# Editing a minibinder against actinomycete RNA polymerase

The target is RNA polymerase from Actinomycetes, possibly a single domain of it.

Target sequence: MNDPQAEFTALFEAQYTPVLRYALREVPRHTAHDVAAETFLTAWRRLPEVPDPPLPWLLGVARRVVANQRRGETRRHALRLAVEQHRPPAGGNPAETLVERDTVRAALGRLSTADRELLTLIGWDGLSVREAAQVLGIRPGAASVRLHRARRRLQEQLPTPTTPSSEHTPASTRPAAPAHPRPVTEEAS

Starting binder sequence: MSKLEEIIKRLKGSNFPPEVKEAMIEVLKKKGDKAIDIVEIDDEKRIIRFYYWVYVLGPDDDDDD

This is the structural model for those sequences.
């Protein structure tokens, strides 16, 4: 009832998947479960400090766990990077999805760590700007400024679309602006 | 042996506090092996949504956008 174990179990059940999703993006699959476990160990030890909503706090912890893992792996760093594979492109419409993911990941890799984290916390994890700022330990105003800048820089890293708005869709109200790229196997030629 | 069973077995032998260990094992057993596969499939849908957010929706800095 007002049992810390029951409270923790509910927290873990509700938040394990989002924390695992974050970890899977940042580290190999085997390590991702360790990151999630370490994150929830911290949550157990500091259960009274876990806020509502808890996810931004949990991801802040997970972020620090990933950083500590990378620091410990600095000495084995080259080996892990060489074998880091995220997953085969097993599901969905593979060719288009695979190239889109690789293009976006490469572009994210060219951004600063903080900009990449901000974009993915919002775009992948579904956090608000304020929640992402909490994860990163920065002010919401600073996060907002960096988000706009990071989004523009990401767009600049993506290839220019071959035919950004053919005459058939001149009214795409989305600004053709983003030089969007990447028709993978299916160039819209 | 499934990947999740391997993880649970390693967790049982770990130095984690018993209460935390038992709570985590209970949750992992309920989720089963497919929790990882579900995350991967969901990530494909999220990258499509992320791409749409980057190019189409623009800088709506509020919550779920």
């Amino acid at each position: 009832m007002n049992d810390p174990q029951a409270e923790f179990t509910a927290l873990f059940e509700a938040q394990y998947t989002p924390v695992l999703r974050y970890a899977l993006r940042e580290v190999p699959r085997h390590t991702a479960h360790d990151v999630a476990a370490e994150t929830f160990l911290t949550a157990w030890r500091r259960l009274p400090e876990v806020p509502d909503p808890p996810l931004p706090w949990l991801l802040g912890v997970a972020r620090r766990v990933v950083a500590n893992q990378r620091r410990g792996e600095t000495r084995r760093h080259a080996l892990r990077l060489a074998v880091e594979q995220h997953r085969p492109p097993a599901g969905g419409n593979p060719a288009e999805t695979l190239v889109e993911r690789d293009t976006v990941r490469a572009a994210l890799g060219r951004l600063s760590t903080a900009d990449r984290e901000l974009l993915t916390l919002i775009g992948w994890d579904g956090l608000s700007v304020r929640e992402a700022a909490q994860v990163l330990g920065i002010r919401p105003g600073a996060a907002s400024v960096r988000l706009h800048r990071a989004r523009r820089r990401l767009q600049e890293q993506l290839p220019t679309p071959t035919t950004p708005s053919s005459e058939h869709t001149p009214a795409s109200t989305r600004p053709a602006a983003p030089a969007h790229p990447r028709p993978v196997t299916e160039e819209a030629s | 042996m499934s990947k999740l069973e391997e993880i649970i077995k390693r967790l049982k032998g770990s130095n984690f506090p018993p209460e935390v260990k038992e709570a985590m094992i209970e949750v992992l057993k309920k989720k089963g092996d497919k929790a990882i596969d579900i995350v991967e499939i969901d990530d494909e849908k999220r990258i499509i949504r992320f791409y749409y957010w980057v190019y189409v929706l623009g800088p709506d800095d509020d919550d779920d956008d």

All structures and binding changes described here are computed predictions, and none has been checked by experiment.

## Round 1: A35→L + I36→L + D43→N + K45→R

All four edits lie in helix 3 of the starting binder, the first template. Its A35 and K45 make no lasting contact, I36 grazes target H33, and D43 grazes target R21 and W124.

The variant outperforms the template in silico and replaces it. In a shifted pose, L35 rests on target Y16, and L36 fits against target L20, L24, R29 and H33. The leucines probably bury more nonpolar surface, although no edit is tested alone. N43 remains at the margin and R45 stays out of contact.

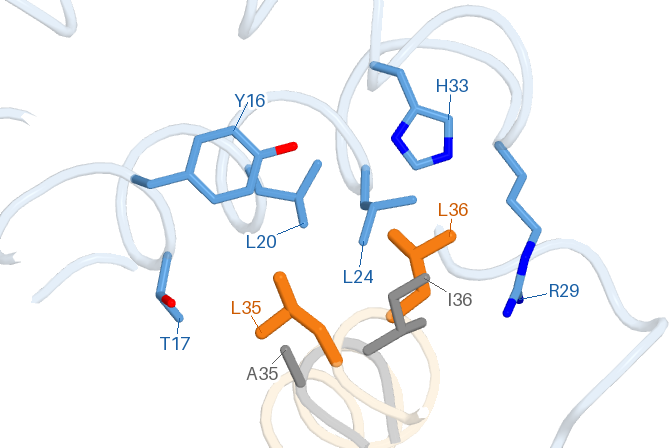
I36→L and A35→L near target Y16, L20, L24, R29 and H33, with old side chains gray, new ones orange and target residues blue. These views use one predicted model apiece and draw its polar contacts as dashes; the text follows the consensus of the predictions, so the two can differ.

## Round 2: D37→Y + E44→D

In binder helix 3, D37 has no regular partner, while E44 lies against target R101 and forms salt bridges with it and target R105.

The pair is predicted to impair binding severely and is dropped. The model cannot place the variant reliably, so its contacts are unknown. Aspartate may be too short to reach the arginines, but the bulky tyrosine could also be responsible.

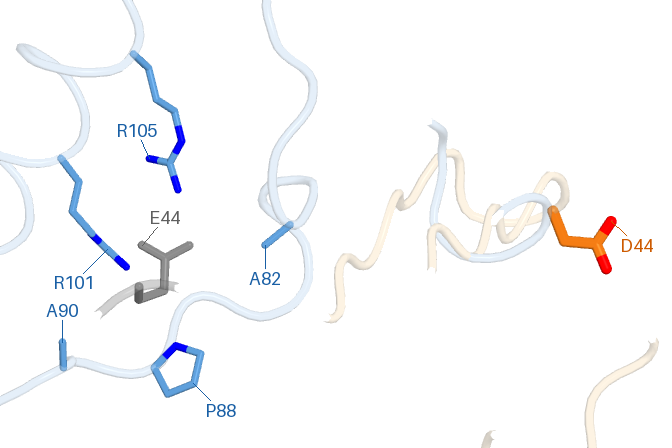
E44→D near target R101 and R105, with the variant laid onto the template's pose.

## Round 3: I47→A + G58→E

Binder I47, in helix 3, touches target R101, V104 and W124. G58, in the binder's tail, has no stable contact.

This variant scores above the template and takes its place. A47 retains only target W124, and E58 brushes target R151. Elsewhere, binder N43 gains a hydrogen bond to target W124, V39 reaches target L20, and L57 meets target R151. A smaller residue at 47 may let the helix settle more closely, though E58 could contribute.

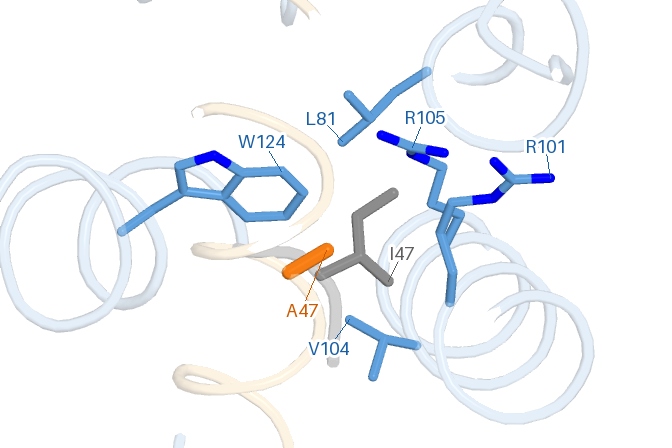
I47→A beside target R101, V104 and W124.

## Round 4: V27→A + K31→E

Both positions are in binder helix 2. V27 sits against target F12 and E13, while K31 lies along target E13 and Y16 and hydrogen-bonds to the E13 backbone.

By the model, the variant is far less likely to bind, and the template stands. The pose moves, A27 touches only target F12, and E31 disengages. Glutamate cannot donate lysine's hydrogen bond and may be repelled by target E13, while alanine probably weakens the neighboring packing.

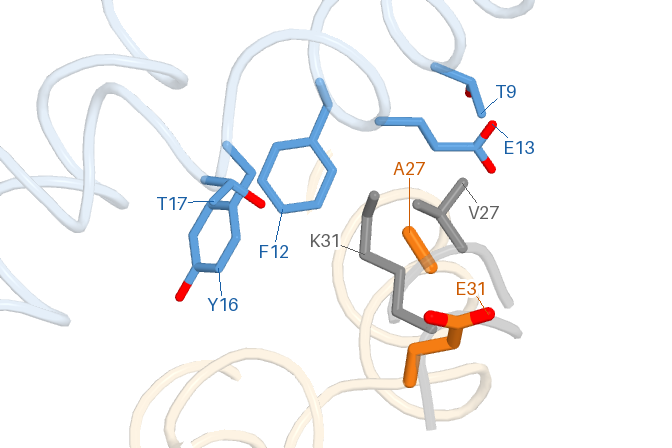
V27→A and K31→E facing target F12, E13 and Y16.

## Round 5: L28→Y + V39→M

Binder L28, in helix 2, contacts the rings of target F12 and Y16. V39, in helix 3, nestles among target L20, R21 and L24.

The combination underperforms in silico and is set aside. Y28 loses target F12, and M39 trades target L24 for T17. The binder shifts, and its F16 leaves target F8, F40 and W44. One or both larger side chains may fit poorly enough to disturb packing farther away.

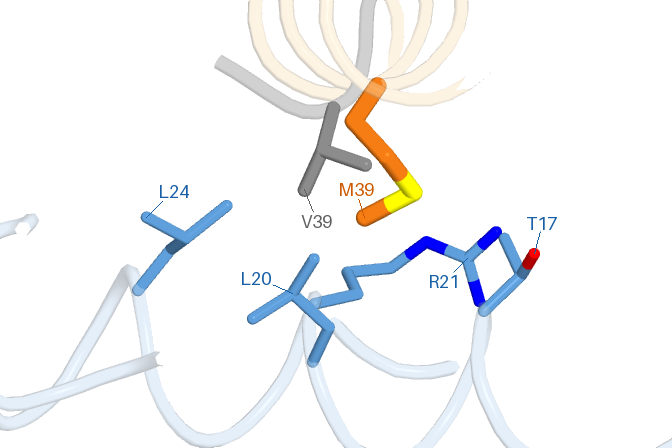
V39→M among target T17, L20, R21 and L24.

## Round 6: E19→A

E19, in binder helix 2, touches target Q5 and shares a backbone hydrogen bond with it.

The edit is predicted to be tolerated but offers no gain, so the template keeps E19. A19 only skims target Q5, and binder L57 loses target R151. The interaction with Q5 therefore seems to contribute little.

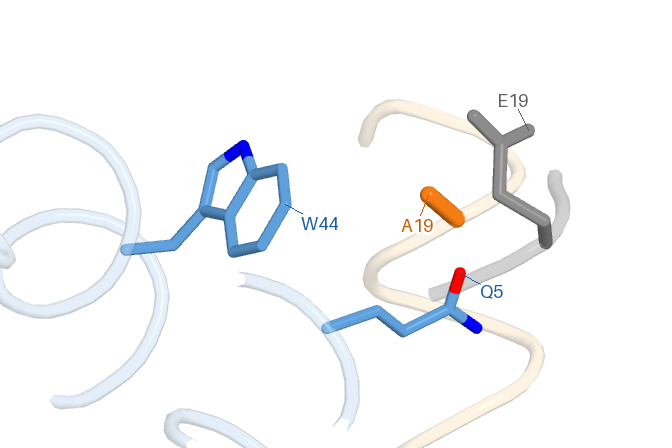
E19→A near target Q5 and W44.

## Round 7: Y51→A

Binder Y51, in helix 3, spreads across target E100, V104 and L158.

The variant scores about level with the template and is not adopted. The pose adjusts, and A51 touches only target V104. Despite its reach, the ring appears dispensable, perhaps because alanine supports the helix and preserves some nonpolar contact.

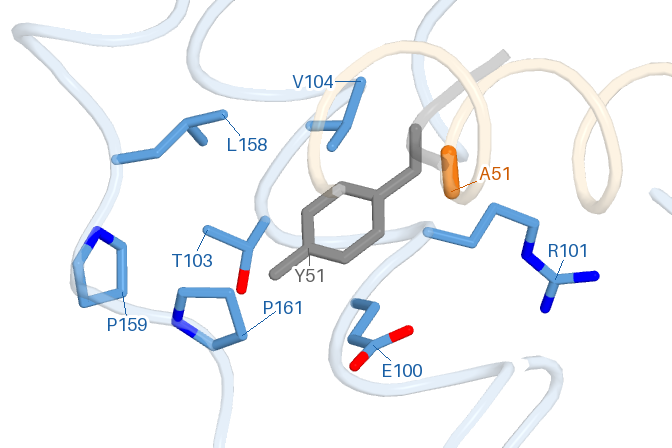
Y51→A near target E100, V104 and L158.

## Round 8: N43→E + L57→Q

N43, in binder helix 3, rests on target R21 and hydrogen-bonds to its backbone and to target W124. L57, in the tail, leans on target R151.

Together the edits are predicted to be damaging, and neither is kept. E43 still bonds to target W124 but moves from target R21 to R25, while Q57 makes only glancing contact with target R151 and Q155. Unlike an amide, a carboxylate cannot donate a hydrogen bond to a backbone carbonyl, which may explain part of the loss.

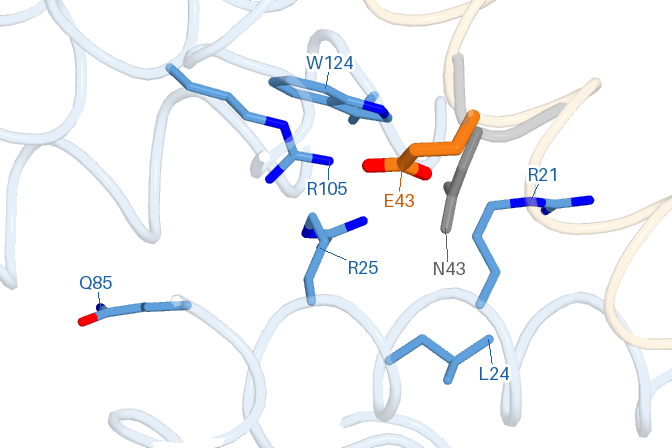
N43→E among target R21, R25 and W124.

## Round 9: V54→A + Y55→F

At the end of binder helix 3, V54 touches target L154, Q155 and L158, with a backbone hydrogen bond to Q155. Y55 lies on target L158 and T160 and hydrogen-bonds to the backbone of target L158 and P159.

The pair is predicted to improve binding, and the variant becomes the template. A54 keeps target L154 and the bond to Q155. F55 gives up the tyrosine's hydrogen bonds but extends to target P161, and binder W53 gains a backbone hydrogen bond to target R151. Nonpolar fit may matter more here than the hydroxyl, although the two edits are not separated.

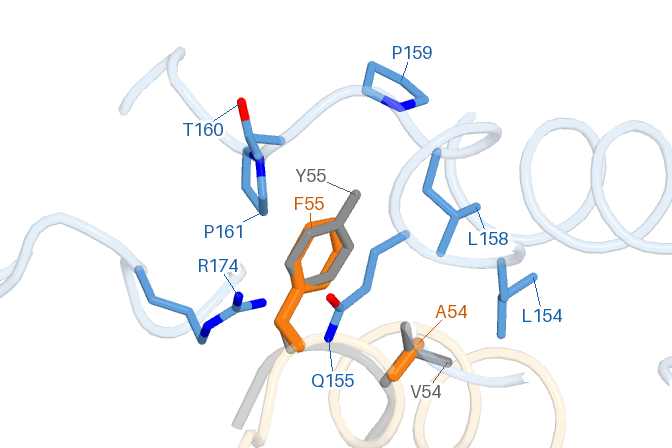
Y55→F and V54→A beside target L154, Q155, L158, T160 and P161.

## Round 10: Y51→P

In this template, binder Y51 reaches from helix 3 to target E100, V104, L158 and P161 and hydrogen-bonds to the backbone of target P159.

The proline variant scores far below the template and is discarded. P51 touches only target V104, and in the altered pose binder F50 loses target V104, W53 loses target L119, and N43 loses its bond to target W124. Since alanine is tolerated here in round 7, the likely cause is distortion of the helix by proline, which lacks a backbone amide hydrogen.

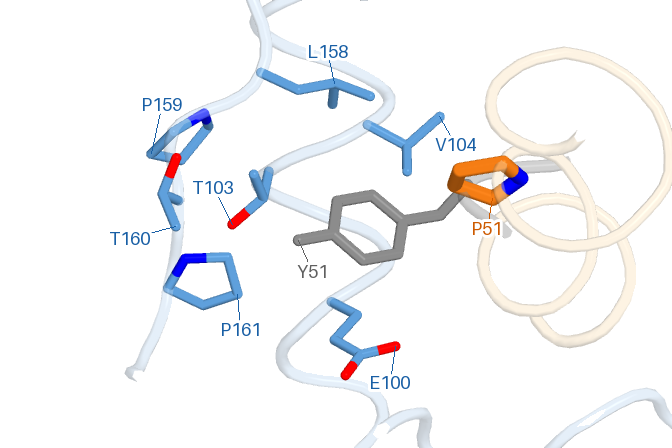
Y51→P near target E100, V104, L158, P159 and P161.

## Round 11: R10→N + W53→D

R10, in binder helix 1, touches target H30 and forms a salt bridge with target D34. W53, in helix 3, fills a site lined by target L119, I122, G123, L147 and R151.

The variant is less likely to bind, by the model, so the template is unchanged. N10 scarcely reaches target D34, D53 holds no contact, and binder F50 loses target L108 and T120 as the pose shifts. A small, charged aspartate probably suits this largely hydrophobic site poorly, and the missing salt bridge may add to the cost.

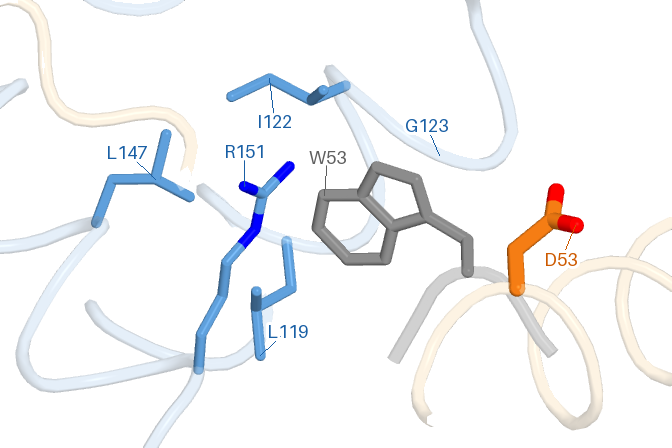
W53→D beside target L119, I122, G123, L147 and R151.

## Round 12: N43→Q + D65→S

Binder N43, in helix 3, hydrogen-bonds to target W124 and the backbone of target R21. D65, the binder's last residue, has no settled partner.

These edits underperform in silico and are not carried forward. Q43 preserves the hydrogen bonds and S65 stays free, so local contacts do not explain the result. Binder F16 loses target W44 and Y52 loses target E100, hinting that the longer amide may alter how the binder sits.

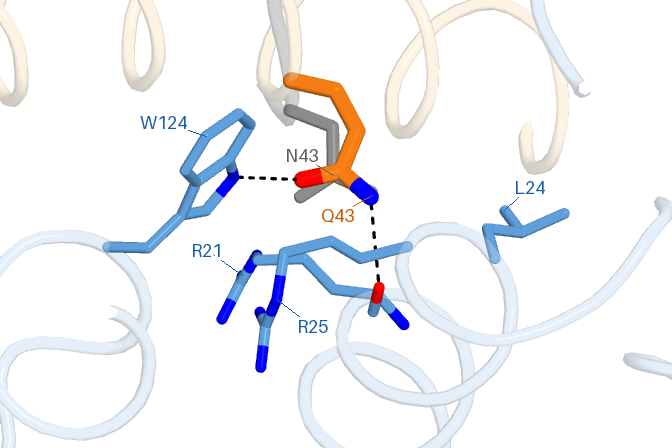
N43→Q among target R21, L24, R25 and W124.

## Round 13: R49→H + E58→L

R49, in binder helix 3, hydrogen-bonds to the backbone of target W124. E58, in the tail, has no persistent contact in this template.

The pair is predicted to impair binding and is rejected. H49 loses touch with the target. L58 settles on target R151, but binder W53 loses target L147 and its bond to R151, and F50 loses target T120. Histidine is probably too short to replace arginine, and the leucine may also disturb W53.

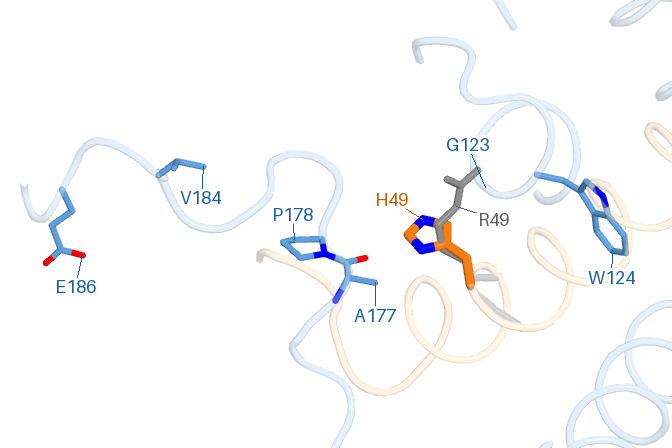
R49→H near target G123 and W124.

## Round 14: K31→N

Binder K31, in helix 2, runs alongside target E13 and Y16 and hydrogen-bonds to the E13 backbone.

This single edit is predicted to be severely damaging, and the template retains lysine. N31 makes no lasting contact. Lysine's length and positive charge seem well suited to an aromatic ring beside an acidic residue, and its removal could also account for much of the loss in round 4.

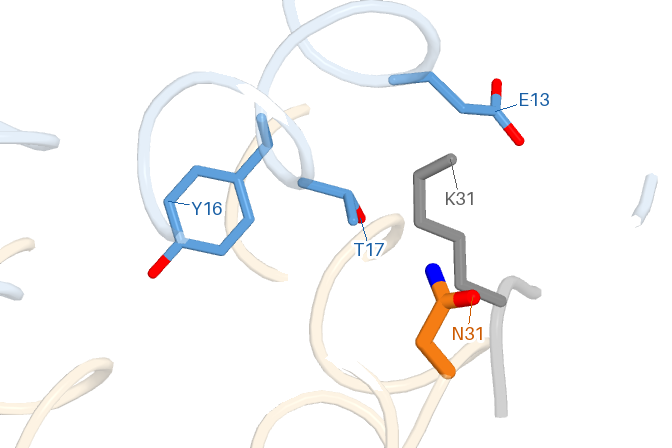
K31→N facing target E13, Y16 and T17.

## Round 15: L57→I

L57 lies in the binder's tail and has no consistent target contact in this template.

Predicted binding is essentially unchanged, and leucine stays. I57 is likewise unengaged, although binder I48 picks up target T97. A neutral result is plausible for an exchange of similar side chains outside the interface.

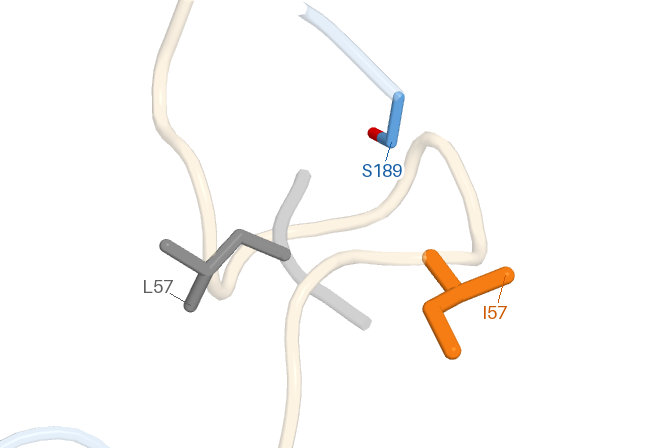
L57→I near target S189, with the old binder laid onto the new pose.

## Round 16: S14→A

S14 sits in the loop between binder helices 1 and 2, without a regular target partner.

The edit is predicted to be advantageous and enters the template. A14 does not engage the target either, and binder Y51 loses target P161, so the contacts offer no explanation. An effect on the loop's shape or stability is possible.

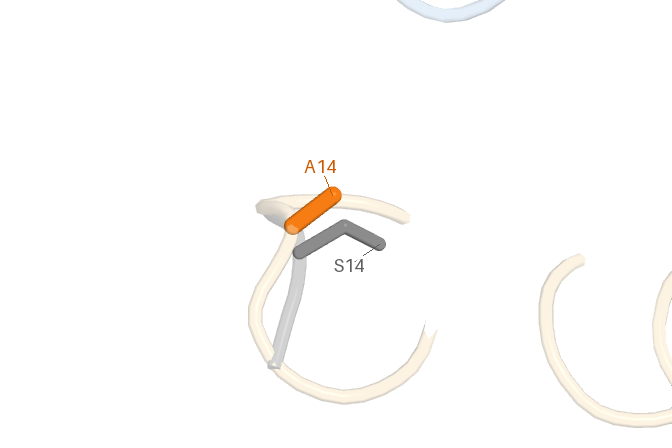
S14→A, with no target residue close enough to be drawn.

## Round 17: K30→D + D65→N

K30, in binder helix 2, forms a salt bridge with target E13. The binder's terminal D65 has no stable contact.

The variant underperforms by a wide margin in silico, leaving the template in place. D30 puts a negative charge next to target E13, while N65 remains unengaged. Turning attraction into repulsion is the likeliest cause, though K30→D is not tested alone.

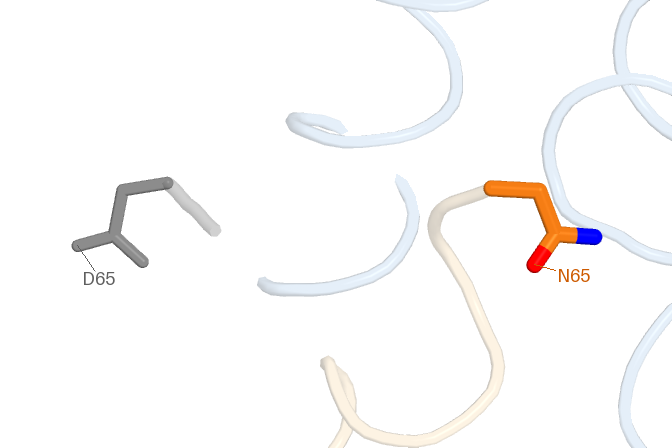
D65→N, with the old binder laid onto the new pose and no target residue near enough to be drawn.

## Round 18: L28→K

Binder L28, in helix 2, rests against target F12 and Y16.

By the model, lysine makes the design far less likely to bind, and the edit is dropped. No reliable pose emerges, so new contacts cannot be assigned. Burying a charge here is probably costly, and the result with tyrosine in round 5 is also consistent with a preference for a medium-sized nonpolar residue.

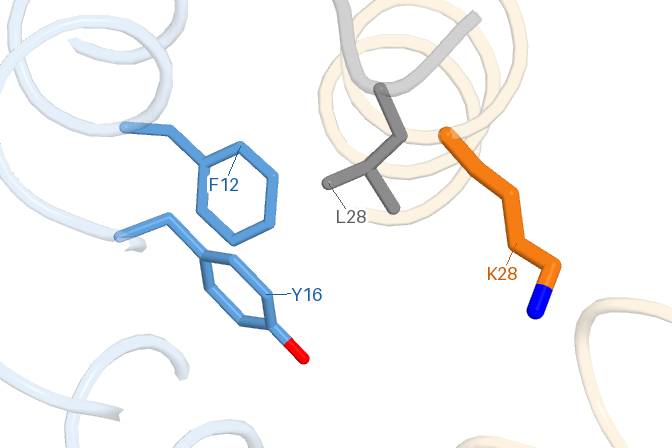
L28→K beside target F12 and Y16.

## The final design and what the target favors

The best design is the template from round 16, which scores far above the starting binder in silico. It carries S14→A + A35→L + I36→L + D43→N + K45→R + I47→A + V54→A + Y55→F + G58→E.

Final binder sequence: MSKLEEIIKRLKGANFPPEVKEAMIEVLKKKGDKLLDIVEIDNERRAIRFYYWAFVLEPDDDDDD

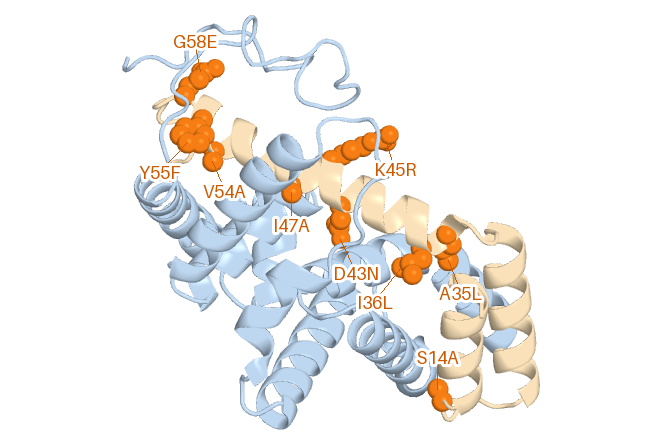
The final complex, with the target pale blue, the binder pale orange and side chains that differ from the start as orange spheres.

The predictions favor closely fitted nonpolar side chains along binder helices 2 and 3. Binder V27, L28 and L35 cover the patch around target F12 and Y16, while L36 and V39 cover that around target L20 and L24. Binder F50 and W53 occupy the surface around target L119 and G123, and F55 lies along target L158 to P161. Alanine appears to suit binder positions 47 and 54. Most of these preferences rest on combined edits, and that for F50 on modelled contacts alone.

Among polar residues, the clearest predicted need is lysine at binder position 31, beside target E13. With less certainty, the model favors binder K30 opposite target E13, R10 opposite target D34, E44 opposite target R101, arginine at binder position 49, and the short amide of N43 between target R21 and W124. Binder positions 19 and 51 tolerate alanine.

The predictions argue against acidic residues near target E13, charges at binder positions 28 and 53, added bulk at 28 and 39 together, shortening the side chains that reach polar partners at 31, 44 and 49, and proline within helix 3.